# A minibinder for a GFA family protein

The starting design was a helical minibinder of 90 residues, with its second helix laid across the loops and strands of the target, a GFA family protein from Alphaproteobacteria.

Starting design: SEEKERNKRLKRLGYTNDEIFWLMMIYDRYPEIEKLIKKIIAVLKELDEIEDLSEKERKKREKEIRKKVKKILKEILKYVRKEDKKKLSQ

Target: MAADAPKIYTGKCLCGDVTFTAQDMSDIWYCHCTQCQHLTGLYIAAAGVERDKLTIKGDVNWLPISDRSRSGHCNSCGSYLFWDMPSRPTVSVLAGNIDNTKGLKVKGHIFVSEKPDYYEITDGLPQYETYPEGALRT

Here is the predicted structure of the unmutated complex.
Amino acid sequence: MAADAPKIYTGKCLCGDVTFTAQDMSDIWYCHCTQCQHLTGLYIAAAGVERDKLTIKGDVNWLPISDRSRSGHCNSCGSYLFWDMPSRPTVSVLAGNIDNTKGLKVKGHIFVSEKPDYYEITDGLPQYETYPEGALRT
Amino acid sequence: SEEKERNKRLKRLGYTNDEIFWLMMIYDRYPEIEKLIKKIIAVLKELDEIEDLSEKERKKREKEIRKKVKKILKEILKYVRKEDKKKLSQ
């Protein structure tokens, strides 16, 4: 009987000054909201990790983007690595910073109602106007 | 912290990290629901009061607490749907 080992993901910013390890990441969401547009010019691809299972090394510049949320950037090169709401149990890691994404799948697209007109979604994945149907069980 | 304890209690009631994420996303977008969030926190603290009960009684009370949380979540979603309709008509 084999024990299930946690899946370890590593990543870094463009310049390498910030590195991280993340244990057992969630699947990826594509977020098209206006906040993401301002931060990147497009959408973000983000996967979640439990806060105590994310280890960050290097100098991260945490910038408030709302009363409850912050973005994390490499202080040297500006790479956008993390989106975080400190009150929740997980941190979002922007998938482009992950060294090997094997095993991570994209669940779909959120906040599509805010998507700009200069690109189309063509990948056939589920699209949600704001948040996924049934996101909170009632 | 208070947030850490809230999240732990939600997970005890069977809510996933994804569901807690979506609740916090909604709260960030609709800060007017703060009163309802505080109601959820108060209901979750009832979990501290049932630890001395038998396992059968604990499970019954947990089900009742989950029902209370679900009712408040329905109120939150009803508010959100109303606000979304207003934005579309503007």
């Amino acid at each position: 009987m084999a024990a299930d080992a946690p899946k370890i993901y590593t990543g870094k910013c463009l310049c390498g000054d910030v590195t991280f390890t993340a244990q057992d990441m969630s699947d990826i969401w594509y977020c098209h909201c206006t906040q993401c547009q301002h931060l990147t010019g497009l959408y973000i691809a983000a996967a979640g990790v439990e806060r105590d299972k994310l280890t960050i090394k290097g100098d991260v510049n945490w910038l408030p983007i709302s009363d409850r949320s912050r973005s994390g950037h490499c202080n040297s090169c500006g790479s956008y690595l993390f989106w975080d709401m400190p009150s929740r149990p997980t941190v979002s890691v922007l998938a482009g910073n992950i060294d090997n994404t094997k095993g991570l799948k994209v669940k779909g697209h959120i906040f599509v109602s805010e998507k700009p007109d200069y690109y189309e979604i063509t990948d056939g994945l589920p699209q949600y106007e704001t948040y996924p149907e049934g996101a909170l069980r009632t | 912290s208070e947030e850490k304890e809230r999240n732990k209690r939600l997970k005890r009631l069977g809510y996933t990290n994804d569901e807690i994420f979506w609740l916090m996303m909604i709260y960030d977008r609709y800060p007017e629901i703060e009163k309802l969030i505080k109601k959820i926190i108060a209901v979750l603290k009832e979990l501290d009061e049932i630890e001395d009960l038998s396992e059968k009684e604990r499970k019954k009370r947990e089900k009742e607490i989950r029902k209370k949380v679900k009712k408040i979540l329905k109120e939150i979603l009803k508010y959100v749907r109303k606000e979304d309709k207003k934005k579309l008509s503007q």

Helix 2 set a hydrophobic face, including F21, W22, M24 and M25, against the target, flanked by polar contacts from N17, D28 and R29. Helix 1 held the loop around target S87, while helix 4 lay along the target's C-terminal tail. Residues belong to the binder unless labeled as the target's.

All structures here were modeled, and every binding effect is a prediction, not a measurement. Each design was made from, and compared with, the best so far, called the incumbent.

(1) M24→Q/L73→E replaced a methionine resting on target M85 and R88 and a leucine grazing the target's tail. With these changes, binding would probably be severely compromised. No reliable pose emerged, perhaps because nonpolar contact was lost, though neither change was tested alone.

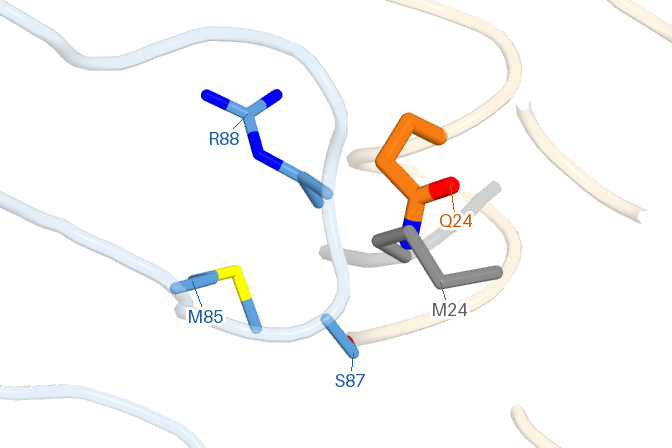
M24→Q beside target M85, S87 and R88, with the old side chain gray, the new one orange and target residues blue. Throughout, dashed lines are the polar contacts of just the one model drawn; the description keeps to bonds found in a majority of the models.

(2) W22→F/D52→N/K70→E altered a tryptophan nestled among target W29, I110, Y131, P132 and A135, a loop aspartate without lasting contact, and a lysine on target T138. Predicted binding was far weaker than the incumbent's. The binder could not be placed with confidence, leaving the cause unexplained.

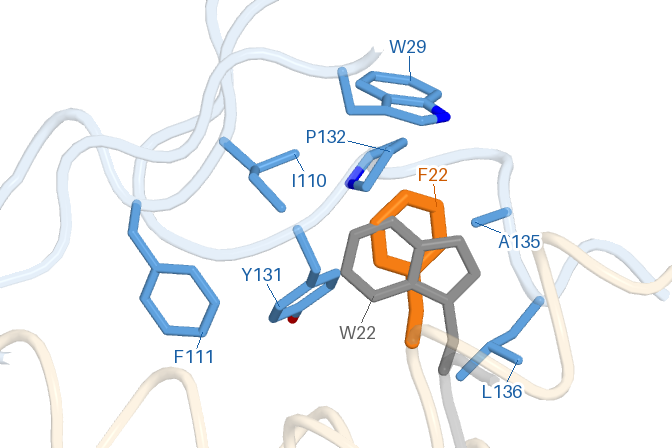
W22→F among target W29, I110, Y131, P132 and A135.

(3) M25→L/Y30→H changed a methionine lying on target W83 and a loop tyrosine with no stable partner. Compared with the incumbent, this design gained predicted affinity and was carried forward. L25 reached target F111 and Y131 as well as W83, while H30 only brushed target Y131. Branched leucine may have suited this aromatic patch, although the changes shared the credit.

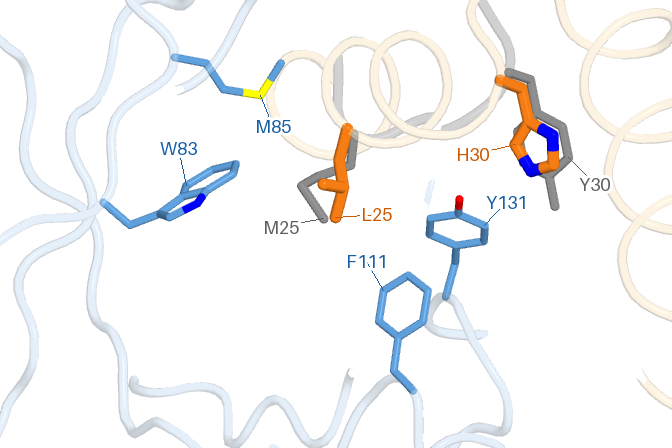
M25→L/Y30→H with target W83, M85, F111 and Y131.

(4) N17→E/I26→L replaced an asparagine hydrogen-bonded to target E50 and an isoleucine against target Y131. The pair was predicted to be highly unfavorable for binding. No dependable pose was found; repulsion between the new carboxylate and target E50 is one plausible cause.

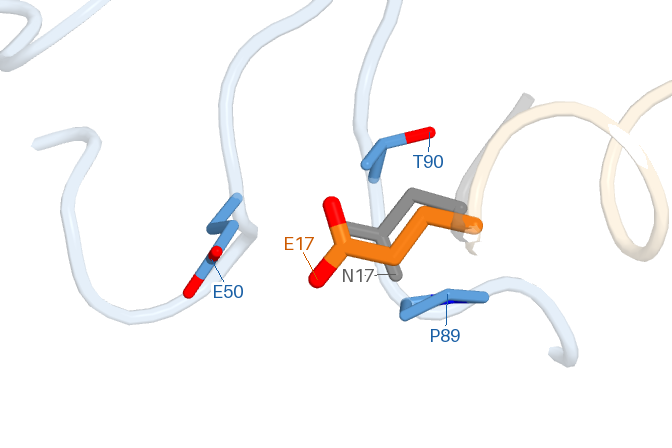
N17→E near target E50, P89 and T90.

(5) W22→F/V80→G/R81→E revisited the tryptophan in the pocket around target W29, along with a valine skimming target Y131 and an arginine without steady contact. Binding would probably be improved, and this design became the incumbent. F22 kept the tryptophan's partners, and G80 and E81 made only glancing contact. Elsewhere, D28 gained a hydrogen bond to target S69, L77 met target Y131, and D84 met target F111. Helix 4 may have settled more closely, and phenylalanine was evidently compatible with the pocket.

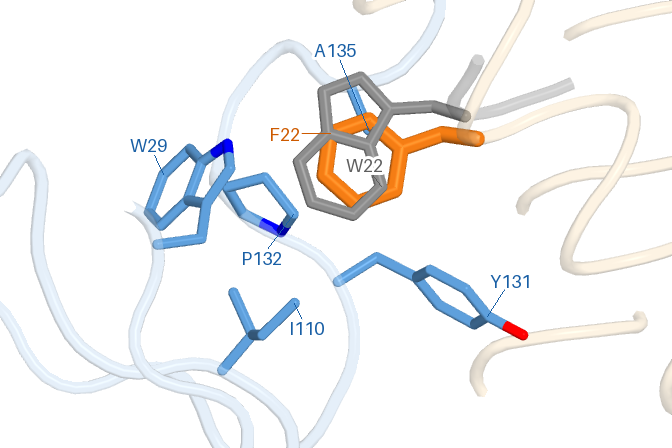
W22→F surrounded by target W29, I110, Y131, P132 and A135.

(6) I26→F/D28→E enlarged the isoleucine on target Y131 and the aspartate hydrogen-bonded to target S66 and S69. Modeled binding was much weaker than the incumbent's. F26 and E28 kept those partners, and E28 added a hydrogen bond to target Q35 and a salt bridge to target R68. However, F22, L77 and D84 each lost some packing, suggesting that the extra bulk unseated the binder.

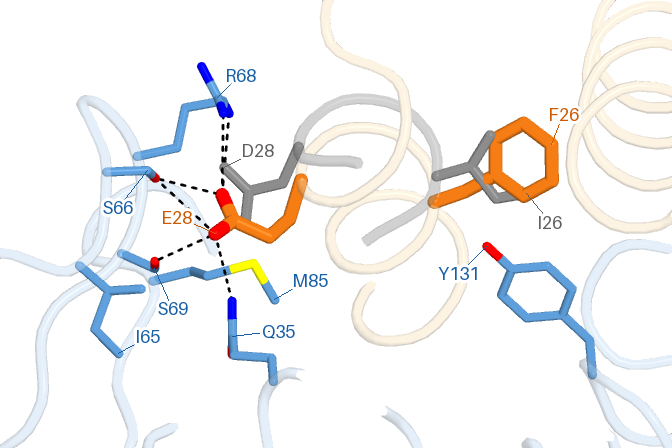
I26→F/D28→E with target Q35, S66, R68, S69 and Y131.

(7) N7→K/Y27→L exchanged an asparagine hydrogen-bonded to the backbone of target S87 and a tyrosine leaning on target R68. Relative to the incumbent, predicted affinity fell sharply. No convincing pose remained, and losing either contact could have been responsible.

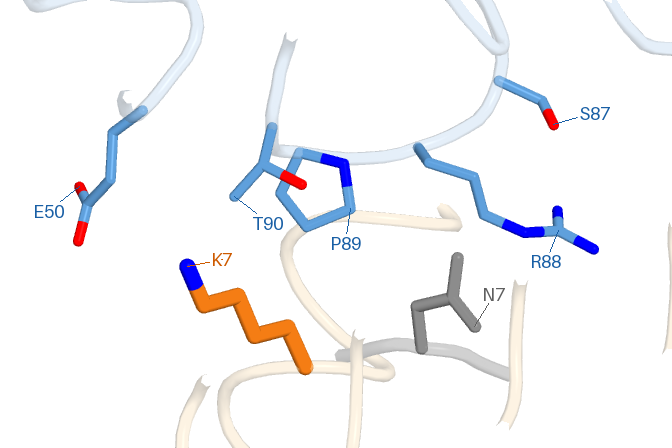
N7→K near target E50, S87, R88, P89 and T90.

(8) M24→Q/K85→D changed the methionine against target M85, S87 and R88 and a lysine salt-bridged to target E129. The combination was computed to be very unfavorable. Placement was uncertain, but glutamine may have weakened nonpolar packing, and aspartate could have repelled target E129.

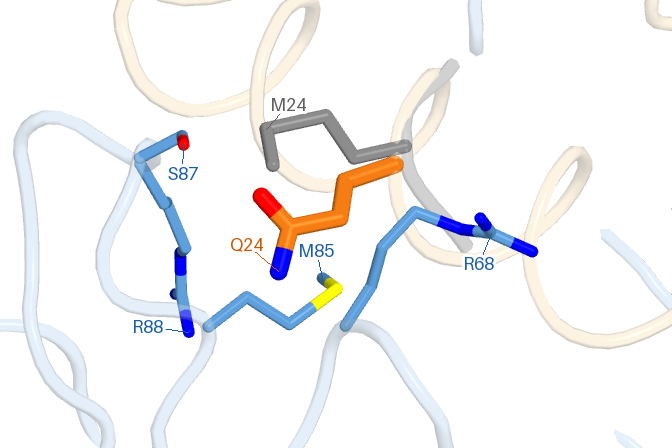
M24→Q, laid onto the earlier design's pose, with target R68, M85, S87 and R88.

(9) I20→V/L23→F trimmed an isoleucine on target P89 and enlarged a leucine just reaching target L136. Binding would probably be about the same, so the incumbent stayed. V20 retained its contact and F23 settled against target L136, suggesting some latitude in size among hydrophobic residues here.

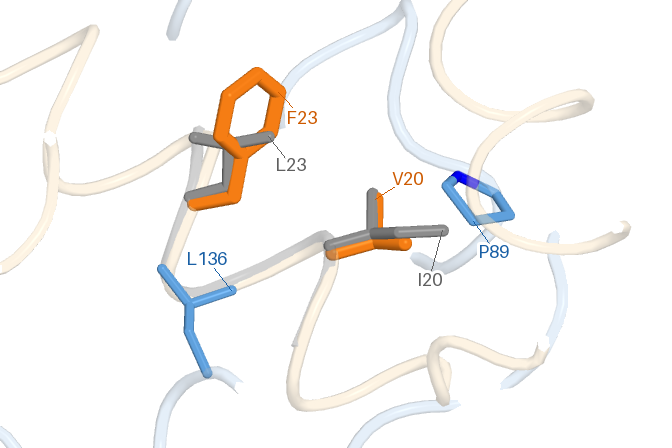
I20→V/L23→F beside target P89 and L136.

(10) N17→Y/D84→E replaced the asparagine touching target E50 and T90 and an aspartate against target F111, T130 and Y131. Predicted binding was weaker than the incumbent's. Y17 still hydrogen-bonded to target E50, and E84 kept its contacts, remaining near the like charge of target E114. F22 lost its hold on target Y131, which may explain the decline.

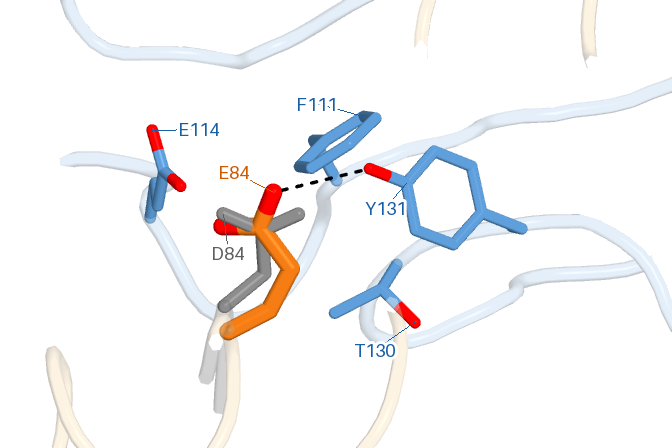
D84→E with target F111, E114, T130 and Y131.

(11) E3→L/M24→S changed a glutamate hydrogen-bonded to target S87 and the methionine spanning target M85, S87 and R88. Against the incumbent, this design showed a large loss of predicted affinity. L3 could not form the hydrogen bond, and S24 no longer reached target S87, so the grip on that loop probably loosened.

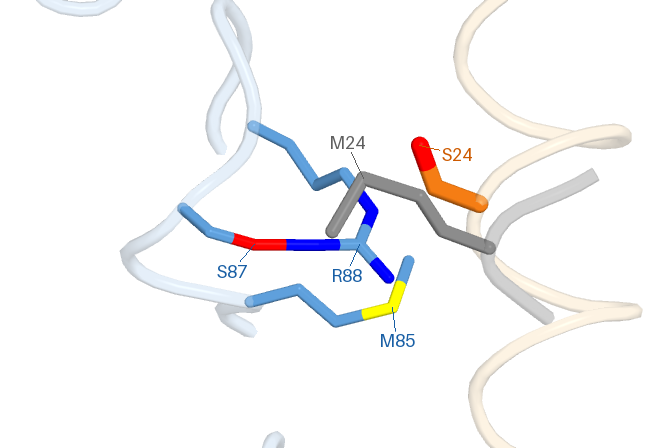
M24→S beside target M85, S87 and R88.

(12) S1→Y/F21→Y/D28→Y replaced a serine grazing target S87, a phenylalanine on target W83, M85 and R88, and the aspartate bonded to target S66 and S69. The set was predicted to be strongly unfavorable. Y1 found no lasting partner, Y21 lost target W83, and Y28 spread onto that tryptophan while giving up target S66. The larger side chains may have crowded helix 2 out of position.

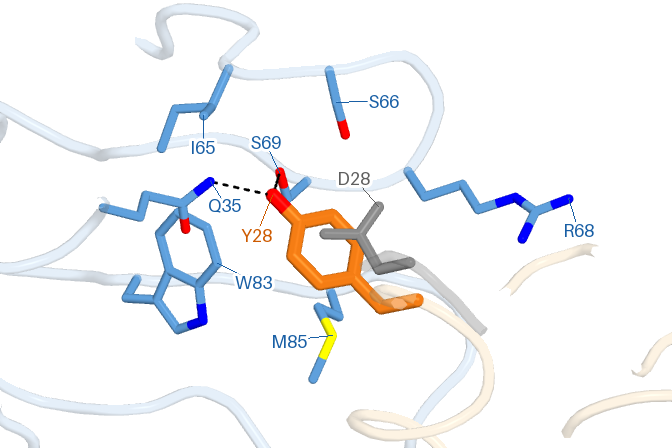
D28→Y among target Q35, S66, S69, W83 and M85.

(13) Y15→N/L23→Y/L77→F altered a tyrosine on target T138, the leucine brushing target L136, and a leucine on target Y131 and L136. Binding would probably be badly compromised. F77 kept its partners, but N15 and Y23 made no steady contact, and L25 and D84 lost packing against target Y131. A poorer fit along the target's tail seemed likely.

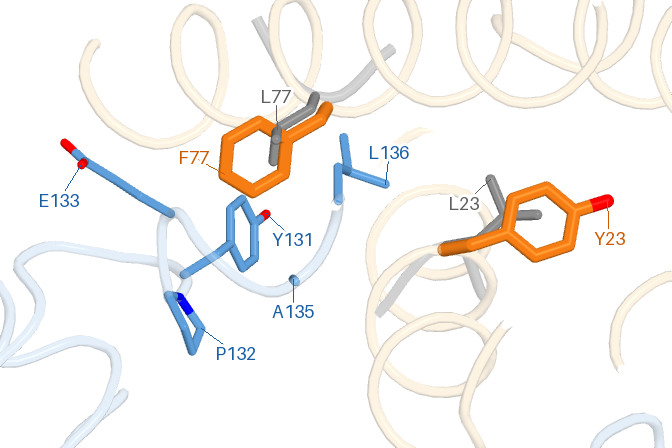
L23→Y/L77→F with target Y131, P132, A135 and L136.

(14) E19→N/L23→D/R29→V changed a glutamate bonded to the backbone of target R137, the leucine near target L136, and an arginine that lay on target F111 and paired with target E114. Computed binding was far weaker than the incumbent's. No trustworthy pose emerged; removing a salt bridge and placing charge beside a nonpolar residue could both have contributed.

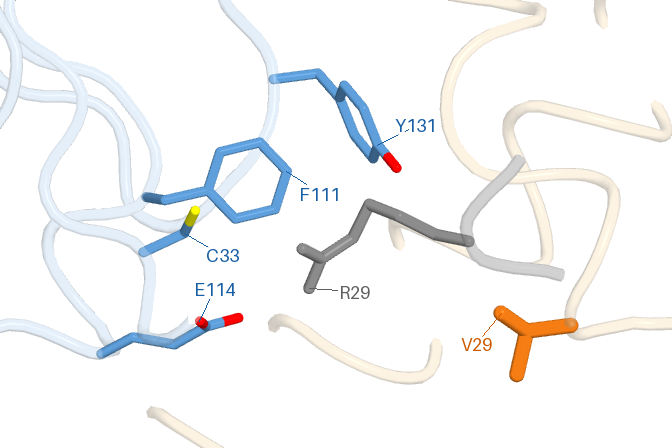
R29→V, laid onto the earlier design's pose, with target C33, F111, E114 and Y131.

(15) D18→E/L88→A lengthened an aspartate salt-bridged to target K107 and shortened a leucine scarcely contacting target S113. Predicted affinity rose over the incumbent's, and both changes were kept. E18 preserved the salt bridge and added a hydrogen bond to target W29, A88 tucked against target S113, and L23 closed onto target L136. Longer reach at one site and less bulk at the other may both have helped.

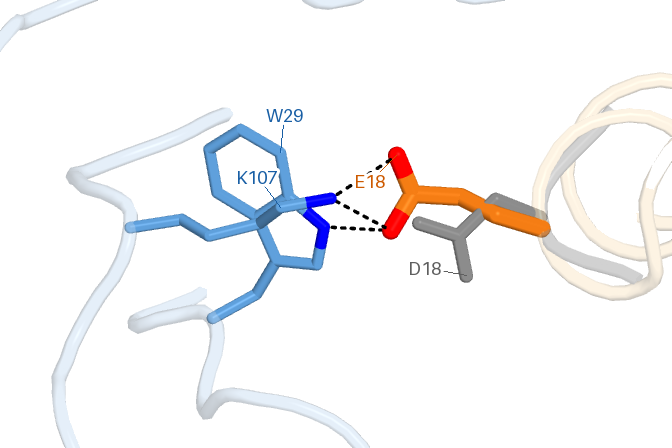
D18→E beside target W29 and K107.

(16) K4→V/K70→E replaced lysines resting on target S87 and T138, respectively. The pair was predicted to be roughly neutral and was not retained. V4 kept its contact, while E70 barely reached target T138, and Y15, E19 and L23 lost some contact with the tail. Neither lysine appeared essential.

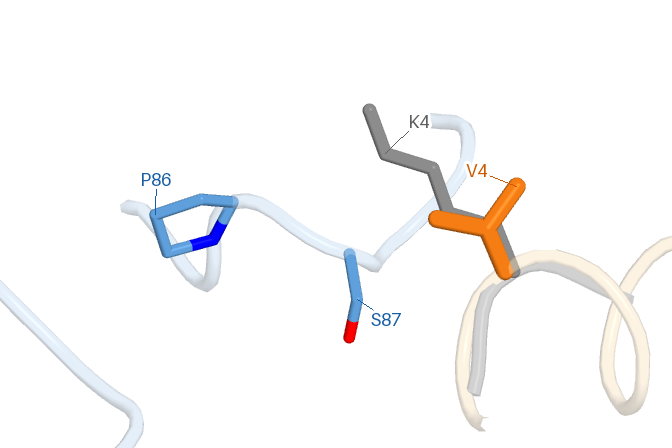
K4→V next to target P86 and S87.

(17) K4→V/K11→L/K70→E repeated those changes and also replaced a lysine grazing target E50. Binding would probably be essentially untouched, and the incumbent remained. L11 found target P89, but E3 and L23 lost packing, possibly offsetting that gain.

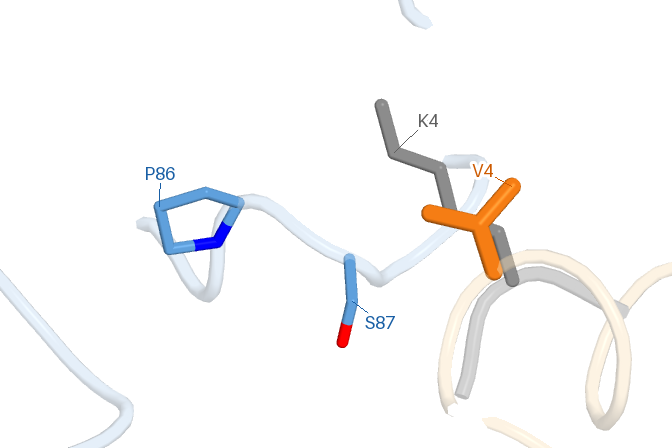
K4→V with target P86 and S87.

(18) F22→H/L23→T changed the phenylalanine in the target's pocket and the leucine on target L136. Expected binding was much weaker than the incumbent's. H22 kept target P132 and A135 but lost target W29, I110 and Y131, and T23 had no stable partner. These more polar side chains probably matched the hydrophobic surface poorly.

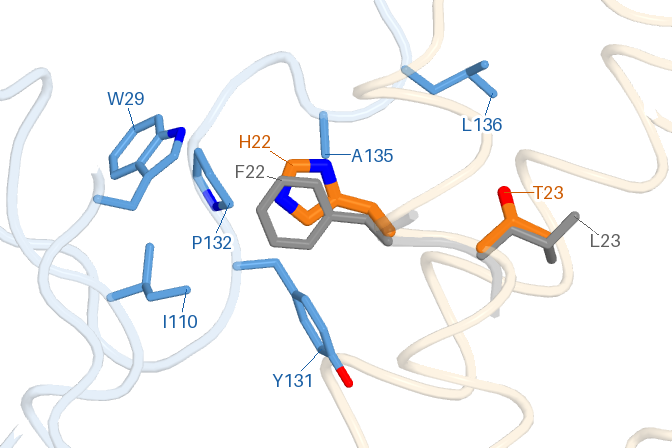
F22→H/L23→T with target W29, I110, Y131, P132, A135 and L136.

The best overall was design 15, combining D18→E/W22→F/M25→L/Y30→H/V80→G/R81→E/L88→A. Its predicted binding was far better than the starting design's, and its interface was modeled with confidence.

Final design: SEEKERNKRLKRLGYTNEEIFFLMLIYDRHPEIEKLIKKIIAVLKELDEIEDLSEKERKKREKEIRKKVKKILKEILKYGEKEDKKKASQ

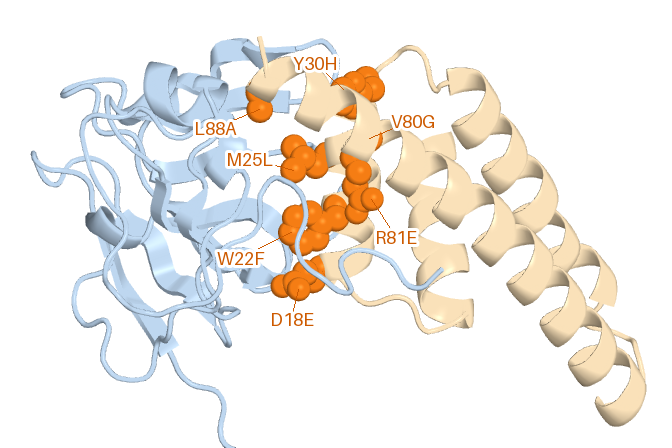
The final complex, with the target pale blue, the binder pale orange and side chains that differ from the start as orange spheres.

For this target, the predictions favored a hydrophobic center on helix 2: F21 on target W83, F22 in the pocket by target W29 and I110, M24 against target M85 and R88, and I26 on target Y131. Around it they favored polar groups of suitable reach: N17 for target E50, E18 for target W29 and K107, E19 for target R137, a short D28 for target S66 and S69, and R29 for target E114. On the flanks, E3 and N7 hydrogen-bonded to target S87, while L77 and D84 held target Y131.

Positions 4, 11, 20 and 70 could tolerate change, and position 23 accepted phenylalanine. The predictions disfavored designs with polar replacements at positions 22 to 24, or with larger residues at 17 or 28, even when these added contacts. Because changes always came in groups, each of these preferences remains an inference.